Target, a nematode alpha-galactosidase: MESYPLMAAALNATGRPIMYSCEWPFYLLDEPKKINYTEIAESCNLWRNFNDVSNSWLSIIEIMDFYNANQQKLIDAAGPGQWNDPDMLIIGMKNGLTVDQAKVQMTVWSIWSAPLIMSNDLRDIAPEFKEILLNSDVIAIDQDPMGKMGRLMLNSDDTFVYTKPVMPAQVSDSSFAIAVVNRHRAFDYTVKFALNKVGMYHAAGYHLKDLWSGKDMGIFMPNDTLSVDVPPTGAAMFKATLI

Starting binder, a nanobody: DVQLVESGGGLVQAGGSLRLSCAASGFTFSEYSMYWGRQAPGKGREWVSGISDDELFIAYASSVKGRFTISRDNAKNTLYLQMNNLKPEDTALYYCVKPRGPDDSHDELSDEYYYWGQGTQVTVSS

Structure prediction before any mutation:
């Protein structure tokens, strides 16, 4: 573990910006009290903190379970140039995720400000998956300059609602990305919540856009209810821009 | 003891409607998500619909969405399923389903994770 800070110092001494990827917290998973995410974030630009992703829906669920269970520590460590790495995108791999499941990975990785690193050549990916990978609105959430990691705000065992502060922002208020994930394999879910139930309190309201469909959702006040339909193993994603 | 007693089944012609009820007792009904499941003859168990304790999360299997409406009355400890535009493929034994713990759910339909009622028969003739 002492080699990671020494390597970071050597890379910085070159005078060139170099991305340093680490597996420091992954090797300490059996000793979680020894994991110092603040020290890791000072030395590393990315860090792997869970098992490798495999080409399966179950693998995405297991990563989500780990991130949800540890979210406060991961959120506290995250920022610009300091990212949690849940591993590579598996979108468009043969015999892998469905289109809806691919939207889940892309949505959740973007809400977490995760690196969007592919194992595939985009030239060989079916058009429906390529569209998911190239959605500029979702990518913009991932790459938002605030560099905040999104937070799980509401859940049942089947469904999860995340919010992430994003630009534009004011002194005490920000815009938000909203993600709704349904992990049930058989149910279409309708999920309803007031925006203030997920930490959105801007009195002038928000202009919402559905980032997968591109639909203008109109204006919502903090006490207005958002109703979200989510297909089995699917996701919805919105940007809520301060008014 | 957890008791789930379904009623309202019967024989109906295709295109018809039925309303199922489930009387629940032996637990605090208002703290639990509740579900309907069904089993057609010779087939496995199938999810039909679900509703959270606060009614904010409502779910339907794709085969019934738009035709069935789940609801609950927490004051009466009763779960409902309004079934409209019934089809012969809806013929099944319909079960009221309760998770073993509050806020628990699992997409595996088994006695390990759920309590099931005795069921009420719905038969849709063509």
């Amino acid at each position: 573990m002492e080699s990671y800070p020494l390597m970071a110092a050597a890379l910085n001494a070159t005078g060139r910006p170099i991305m340093y990827s680490c597996e420091w917290p992954f090797y300490l998973l059996d000793e979680p009290k020894k994991i110092n995410y603040t020290e890791i974030a000072e030395s590393c630009n990315l860090w792997r903190n869970f098992n490798d992703v495999s080409n399966s829906w179950l693998s995405i669920i297991e990563i989500m379970d780990f991130y949800n269970a540890n979210q406060q520590k991961l959120i506290d460590a995250a920022g610009p140039g300091q990212w949690n790495d849940p591993d590579m995108l598996i979108i468009g791999m043969k015999n892998g995720l469905t289109v809806d499941q691919a939207k889940v990975q892309m949505t959740v990785w973007s809400i977490w400000s995760a690196p969007l690193i592919m194992s595939n050549d985009l030239r060989d990916i079916a058009p429906e998956f390529k569209e998911i990978l190239l959605n500029s609105d979702v990518i913009a959430i991932d790459q938002d300059p605030m560099g905040k990691m999104g937070r799980l705000m509401l859940n049942s065992d089947d469904t999860f609602v995340y919010t992430k502060p994003v630009m534009p922002a004011q002194v005490s208020d920000s815009s938000f990305a909203i993600a709704v994930v349904n992990r049930h394999r058989a149910f279409d879910y309708t999920v309803k919540f007031a925006l203030n139930k997920v930490g959105m309190y801007h009195a002038a309201g928000y202009h919402l856009k559905d980032l997968w469909s591109g639909k203008d959702m109109g204006i919502f006040m903090p006490n207005d209810t958002l109703s979200v339909d989510v297909p089995p193993t699917g996701a919805a994603m919105f940007k809520a821009t301060l008014i | 003891d957890v008791q789930l007693v379904e009623s309202g089944g019967g024989l109906v012609q295709a295109g018809g409607s039925l309303r199922l009820s489930c009387a629940a007792s032996g637990f605090t009904f208002s703290e639990y998500s509740m579900y309907w499941g069904r089993q057609a003859p010779g087939k496995g168990r199938e999810w039909v619909s679900g509703i959270s304790d606060d009614e904010l999360f409502i779910a339907y299997a794709s085969s019934v969405k738009g035709r069935f409406t789940i609801s609950r009355d927490n004051a009466k400890n009763t779960l409902y399923l309004q079934m409209n535009n019934l089809k012969p493929e809806d013929t099944a034994l319909y079960y009221c389903v309760k998770p073993r713990g509050p806020d628990d759910s699992h997409d595996e339909l088994s006695d390990e994770y759920y309590y099931w009622g005795q069921g009420t028969q719905v038969t849709v003739s063509s």

Residues are numbered sequentially along each chain, not by an antibody scheme. All structures and effects on binding described here are computed, not measured.

The site centers on a target strand running from Asp188 to Lys192, flanked by loops bearing Phe187 and Asp157. The binder lies along this strand, its Leu56, Ile58 and Tyr60 forming backbone hydrogen bonds with the target's Lys192, Thr190 and Asp188, respectively. Between them, the binder's Phe57 and Ala59 rest against target side chains, while its CDR3 reaches the loops.

The first variant carries I58M in CDR2, and should this mutation be adopted, the target is predicted to be held more tightly. Ile58 offers only its backbone hydrogen bond to the target's Thr190. Met58 keeps that bond and also packs against Thr190 and Lys192, probably because its longer, unbranched side chain can stretch along the strand. The binder's Lys65 gains a hydrogen bond to Thr190 and a salt bridge to the target's Asp229, although some packing by the binder's Tyr35 and Trp47 is lost. This becomes the best design so far.

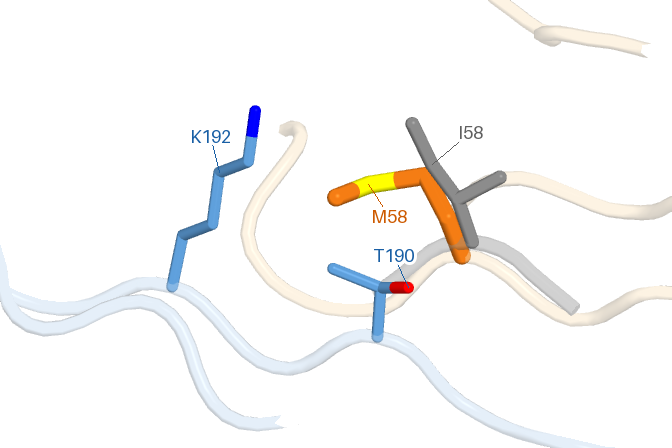
I58M beside the target's Thr190 and Lys192, with the old side chain in gray, the new one in orange and target residues in blue. Dashes in these pictures mark polar contacts in a single prediction; the discussion ignores those that don't recur across predictions.

Where F57S is made next door, the binder's predicted affinity drops steeply. Phe57 touches the target's Leu154, Asn155, Ser156, Thr159, Tyr189 and Val191. Ser57 hydrogen-bonds to Thr159 and still meets Tyr189, but leaves the rest uncovered. The binder shifts, and Met58 loses its packing. New hydrogen bonds, here and elsewhere, apparently cannot replace a broad nonpolar ring. Phe57 stays.

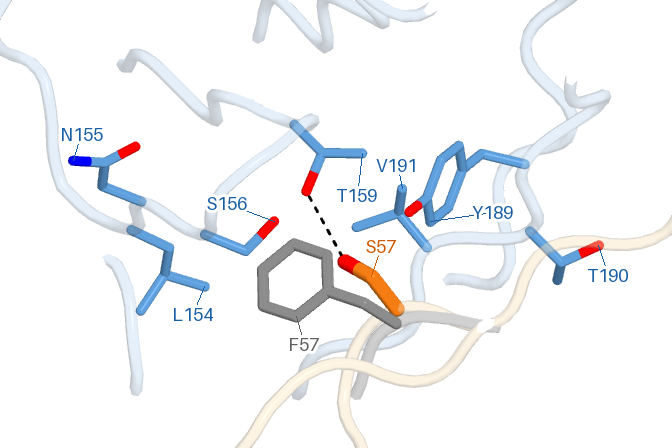
F57S among the target's Leu154, Asn155, Ser156, Thr159, Tyr189 and Val191.

Given M58L, the variant is expected to fall short of the best design so far. Leu58 retains the backbone bond but no longer packs on the target's Thr190 and Lys192, and the binder's Lys65 loses its hydrogen bond to Thr190. Leucine is hydrophobic too, so methionine's reach and flexibility seem to be what count. Met58 is kept.

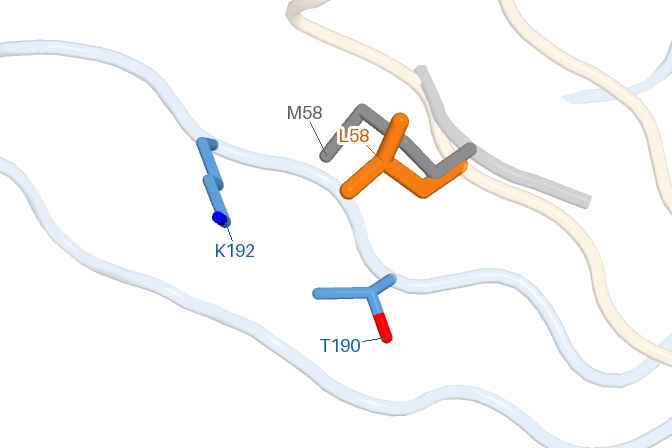
M58L next to the target's Thr190 and Lys192.

Checked computationally, A59S in CDR2 looks like a wash. Ala59 and Ser59 both sit against the target's Phe187 and Tyr189. The added hydroxyl seems small enough to fit but finds no hydrogen-bond partner on the target, and alanine remains.

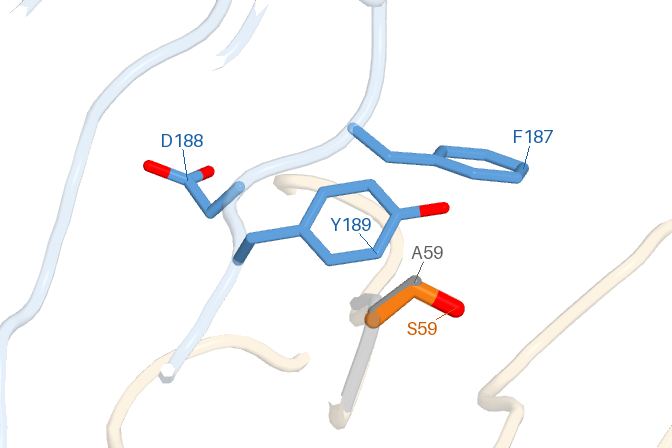
A59S near the target's Phe187, Asp188 and Tyr189.

For binding to the target, A59Y is predicted to be very harmful. The variant has no reliable bound arrangement, so its contacts cannot be read. Because Ala59 already touches the rings of the target's Phe187 and Tyr189, there is probably no room for another ring. The mutation is dropped.

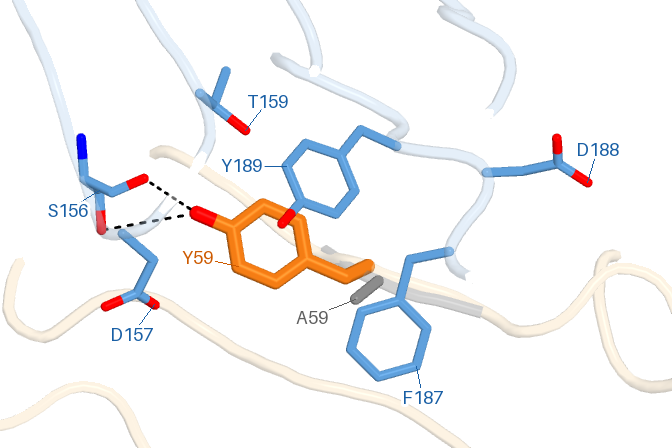
A59Y with the target's Ser156, Asp157, Thr159, Phe187, Asp188 and Tyr189.

F57Y is evaluated next, and the computed call is strongly unfavorable. Tyrosine adds only a hydroxyl to the ring that lies among the target's Leu154, Thr159, Tyr189 and Val191, yet the binder can no longer be placed with confidence. The hydroxyl may crowd this patch, or be buried without a partner. Phe57 is retained.

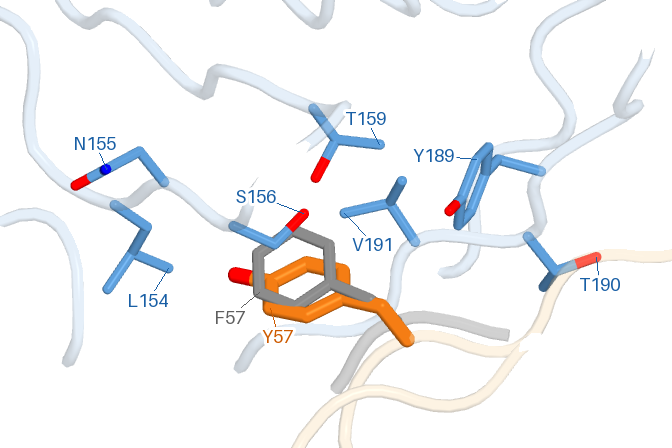
F57Y among the target's Leu154, Asn155, Ser156, Thr159, Tyr189 and Val191.

Should F57Y and A59L be adopted together, the modelled grip on the target is much weaker. Both enlarge side chains that touch the target's Tyr189, and no dependable complex emerges. Since F57Y alone does as much damage, this says little about Leu59, except that it offers no rescue. Neither is kept.

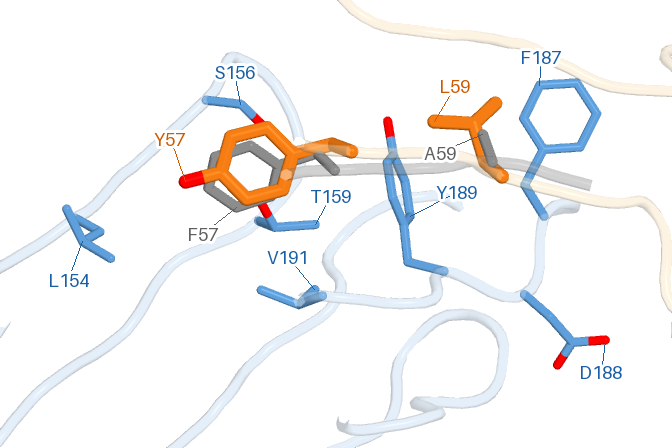
F57Y and A59L with the target's Leu154, Thr159, Phe187, Tyr189 and Val191.

Where H106L and S110D are made in CDR3, predicted affinity climbs. His106 has no lasting contact with the target, whereas Leu106 packs on its Phe187, a natural partner for an aliphatic side chain. Position 110 makes no consistent contact as either serine or aspartate. The binder's Asp107 gains a hydrogen bond to the target's His184, while its Ser105 loses one to the target's Asp157. Leu106 is the more visible explanation, but neither mutation is tested alone. Both enter the best design so far.

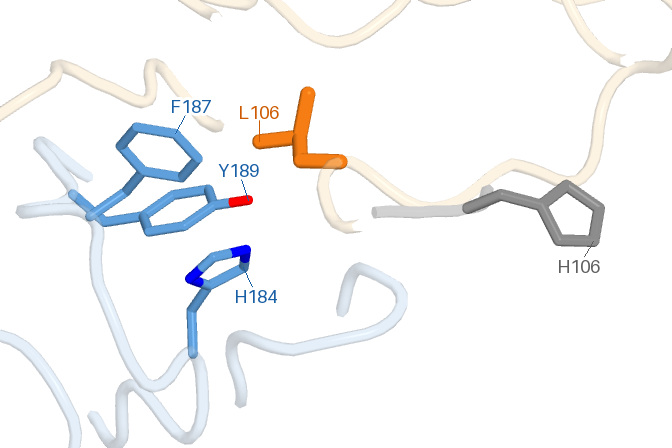
H106L near the target's His184, Phe187 and Tyr189, with the old binder laid onto the new pose.

Given M58I, which restores the starting residue, the variant is expected to fall far short of the best design so far. Met58 packs on the target's Thr190 and Lys192, and with isoleucine the binder's placement becomes uncertain altogether. The new CDR3 evidently does not make methionine dispensable, and it stays.

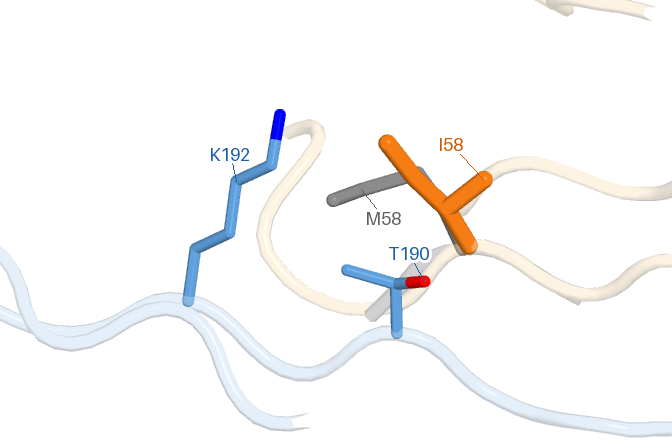
M58I beside the target's Thr190 and Lys192.

Checked as a pair in the model, L56V and F57L look like a downgrade. Val56 preserves Leu56's backbone bond to the target's Lys192 and adds packing on that residue. Leu57, however, touches only the target's Val191, giving up the ring's contacts with Asn155, Ser156, Thr159 and Tyr189. That lost coverage is the likelier cause, though the two effects are not separated. The pair is set aside.

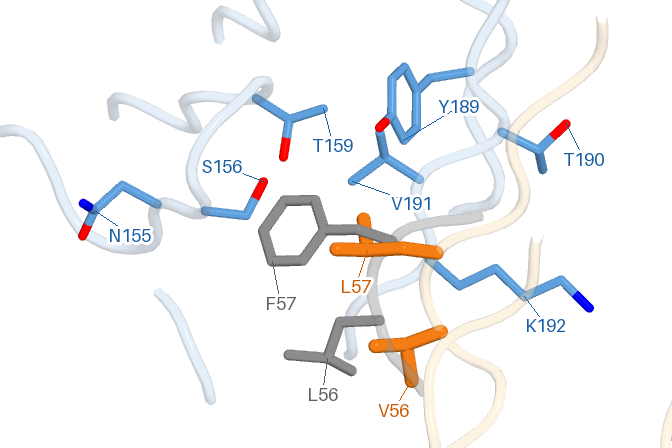
L56V and F57L with the target's Asn155, Ser156, Thr159, Tyr189, Val191 and Lys192.

For binding, M58I combined with D104L in CDR3 is predicted to be highly detrimental. Leu104 removes a negative charge close to the target's Asp157, which should ease repulsion, but it only grazes that residue. Meanwhile Ile58 lacks methionine's packing on the target's Thr190 and Lys192, and the binder's Phe57 loses touch with the target's Tyr189. M58I is very costly on its own, so the value of D104L remains unknown. Neither is carried forward.

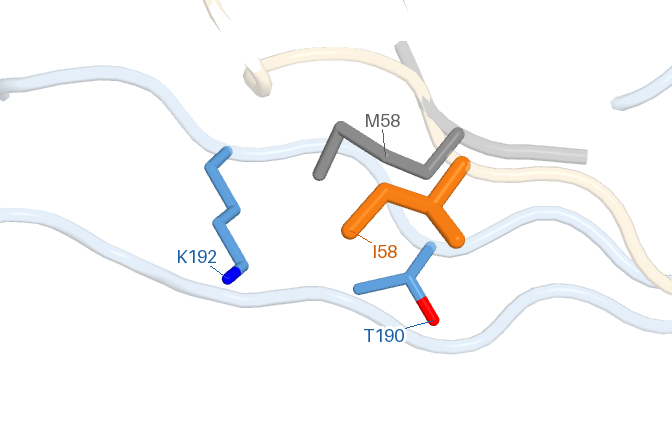
M58I alongside the target's Thr190 and Lys192.

L56V is evaluated with F57P, and the predicted verdict is strongly unfavorable. No trustworthy pose is found. Proline removes the aromatic ring and constrains the backbone between binder residues 56 and 58, both of which hydrogen-bond to the target strand. Either could explain the loss, though a share for Val56 cannot be excluded. Both are discarded.

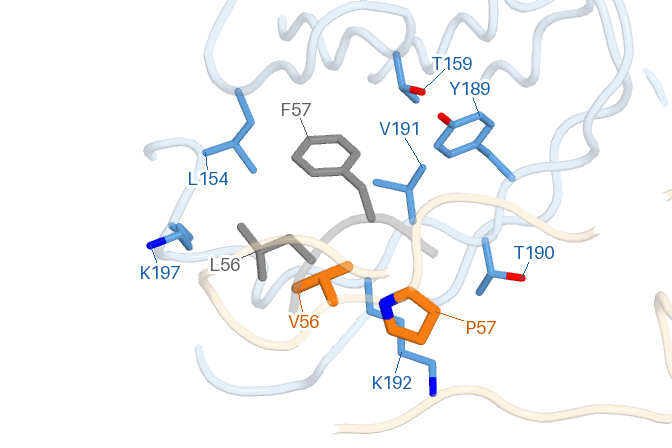
L56V and F57P, laid onto the earlier design's pose, with the target's Leu154, Thr159, Tyr189, Val191 and Lys192.

Should L56I be adopted, the target is expected to be held more tightly. In the best design so far, Leu56 contributes just its backbone bond to the target's Lys192. Ile56 keeps it and adds packing on the target's Leu154 and on Lys197, in a helix. Branching nearer the backbone suits a strand and may turn the side chain toward these neighbors, both of which offer nonpolar carbons. The mutation is carried forward.

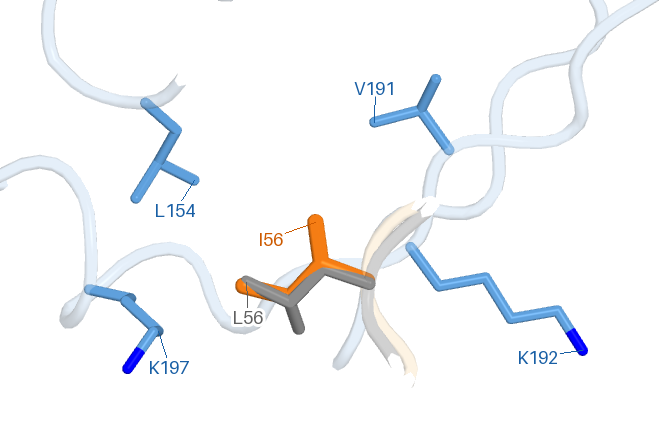
L56I with the target's Leu154, Val191, Lys192 and Lys197.

Where I56P and F57Y are made together, predicted affinity falls sharply, and no bound pose can be relied on. Proline lacks a backbone NH and could disrupt the pairing with the target's Lys192, besides giving up isoleucine's reach to Leu154 and Lys197. But F57Y is already very damaging alone, so proline's part is unresolved. Neither is retained.

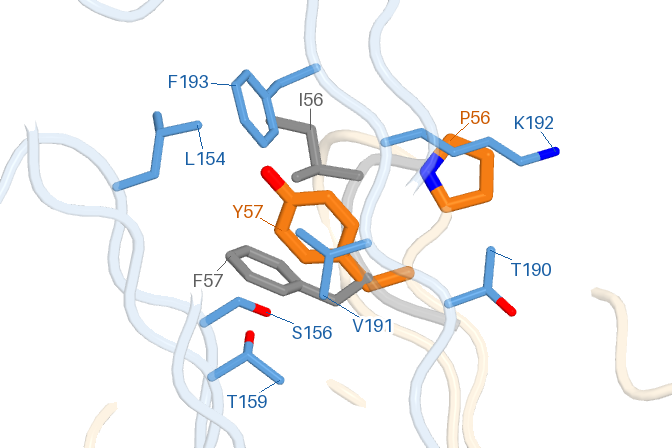
I56P and F57Y with the target's Leu154, Ser156, Thr159, Val191 and Lys192.

The best design overall carries L56I, I58M, H106L and S110D. It has a confidently modelled interface and is predicted to bind far better than the starting nanobody.

Final design: DVQLVESGGGLVQAGGSLRLSCAASGFTFSEYSMYWGRQAPGKGREWVSGISDDEIFMAYASSVKGRFTISRDNAKNTLYLQMNNLKPEDTALYYCVKPRGPDDSLDELDDEYYYWGQGTQVTVSS

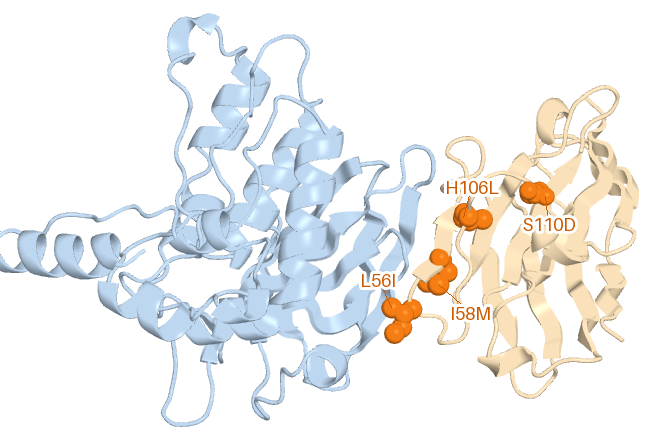
The final complex, with the target in pale blue, the binder in pale orange and side chains that differ from the start as orange spheres.

For this target, the predictions favor a binder whose residues 56, 58 and 60 pair through their backbone with the Asp188 to Lys192 strand, with closely fitted side chains along it. They favor isoleucine at 56 to reach the target's Leu154 and Lys197, phenylalanine at 57 to cover the patch around Thr159, Tyr189 and Val191, methionine at 58 to lie on Thr190 and Lys192, and small alanine or serine at 59. Around this core, the binder's Lys65 complements the target's Asp229, and its Trp47, Ala61 and Leu106 gather on the target's Phe187, although Leu106 is supported only together with Asp110. The predictions argue against serine or even tyrosine at 57, branched side chains at 58 and a bulky ring at 59. Leucine at 57 and proline at 56 or 57 also look unpromising, though each is seen only alongside another mutation.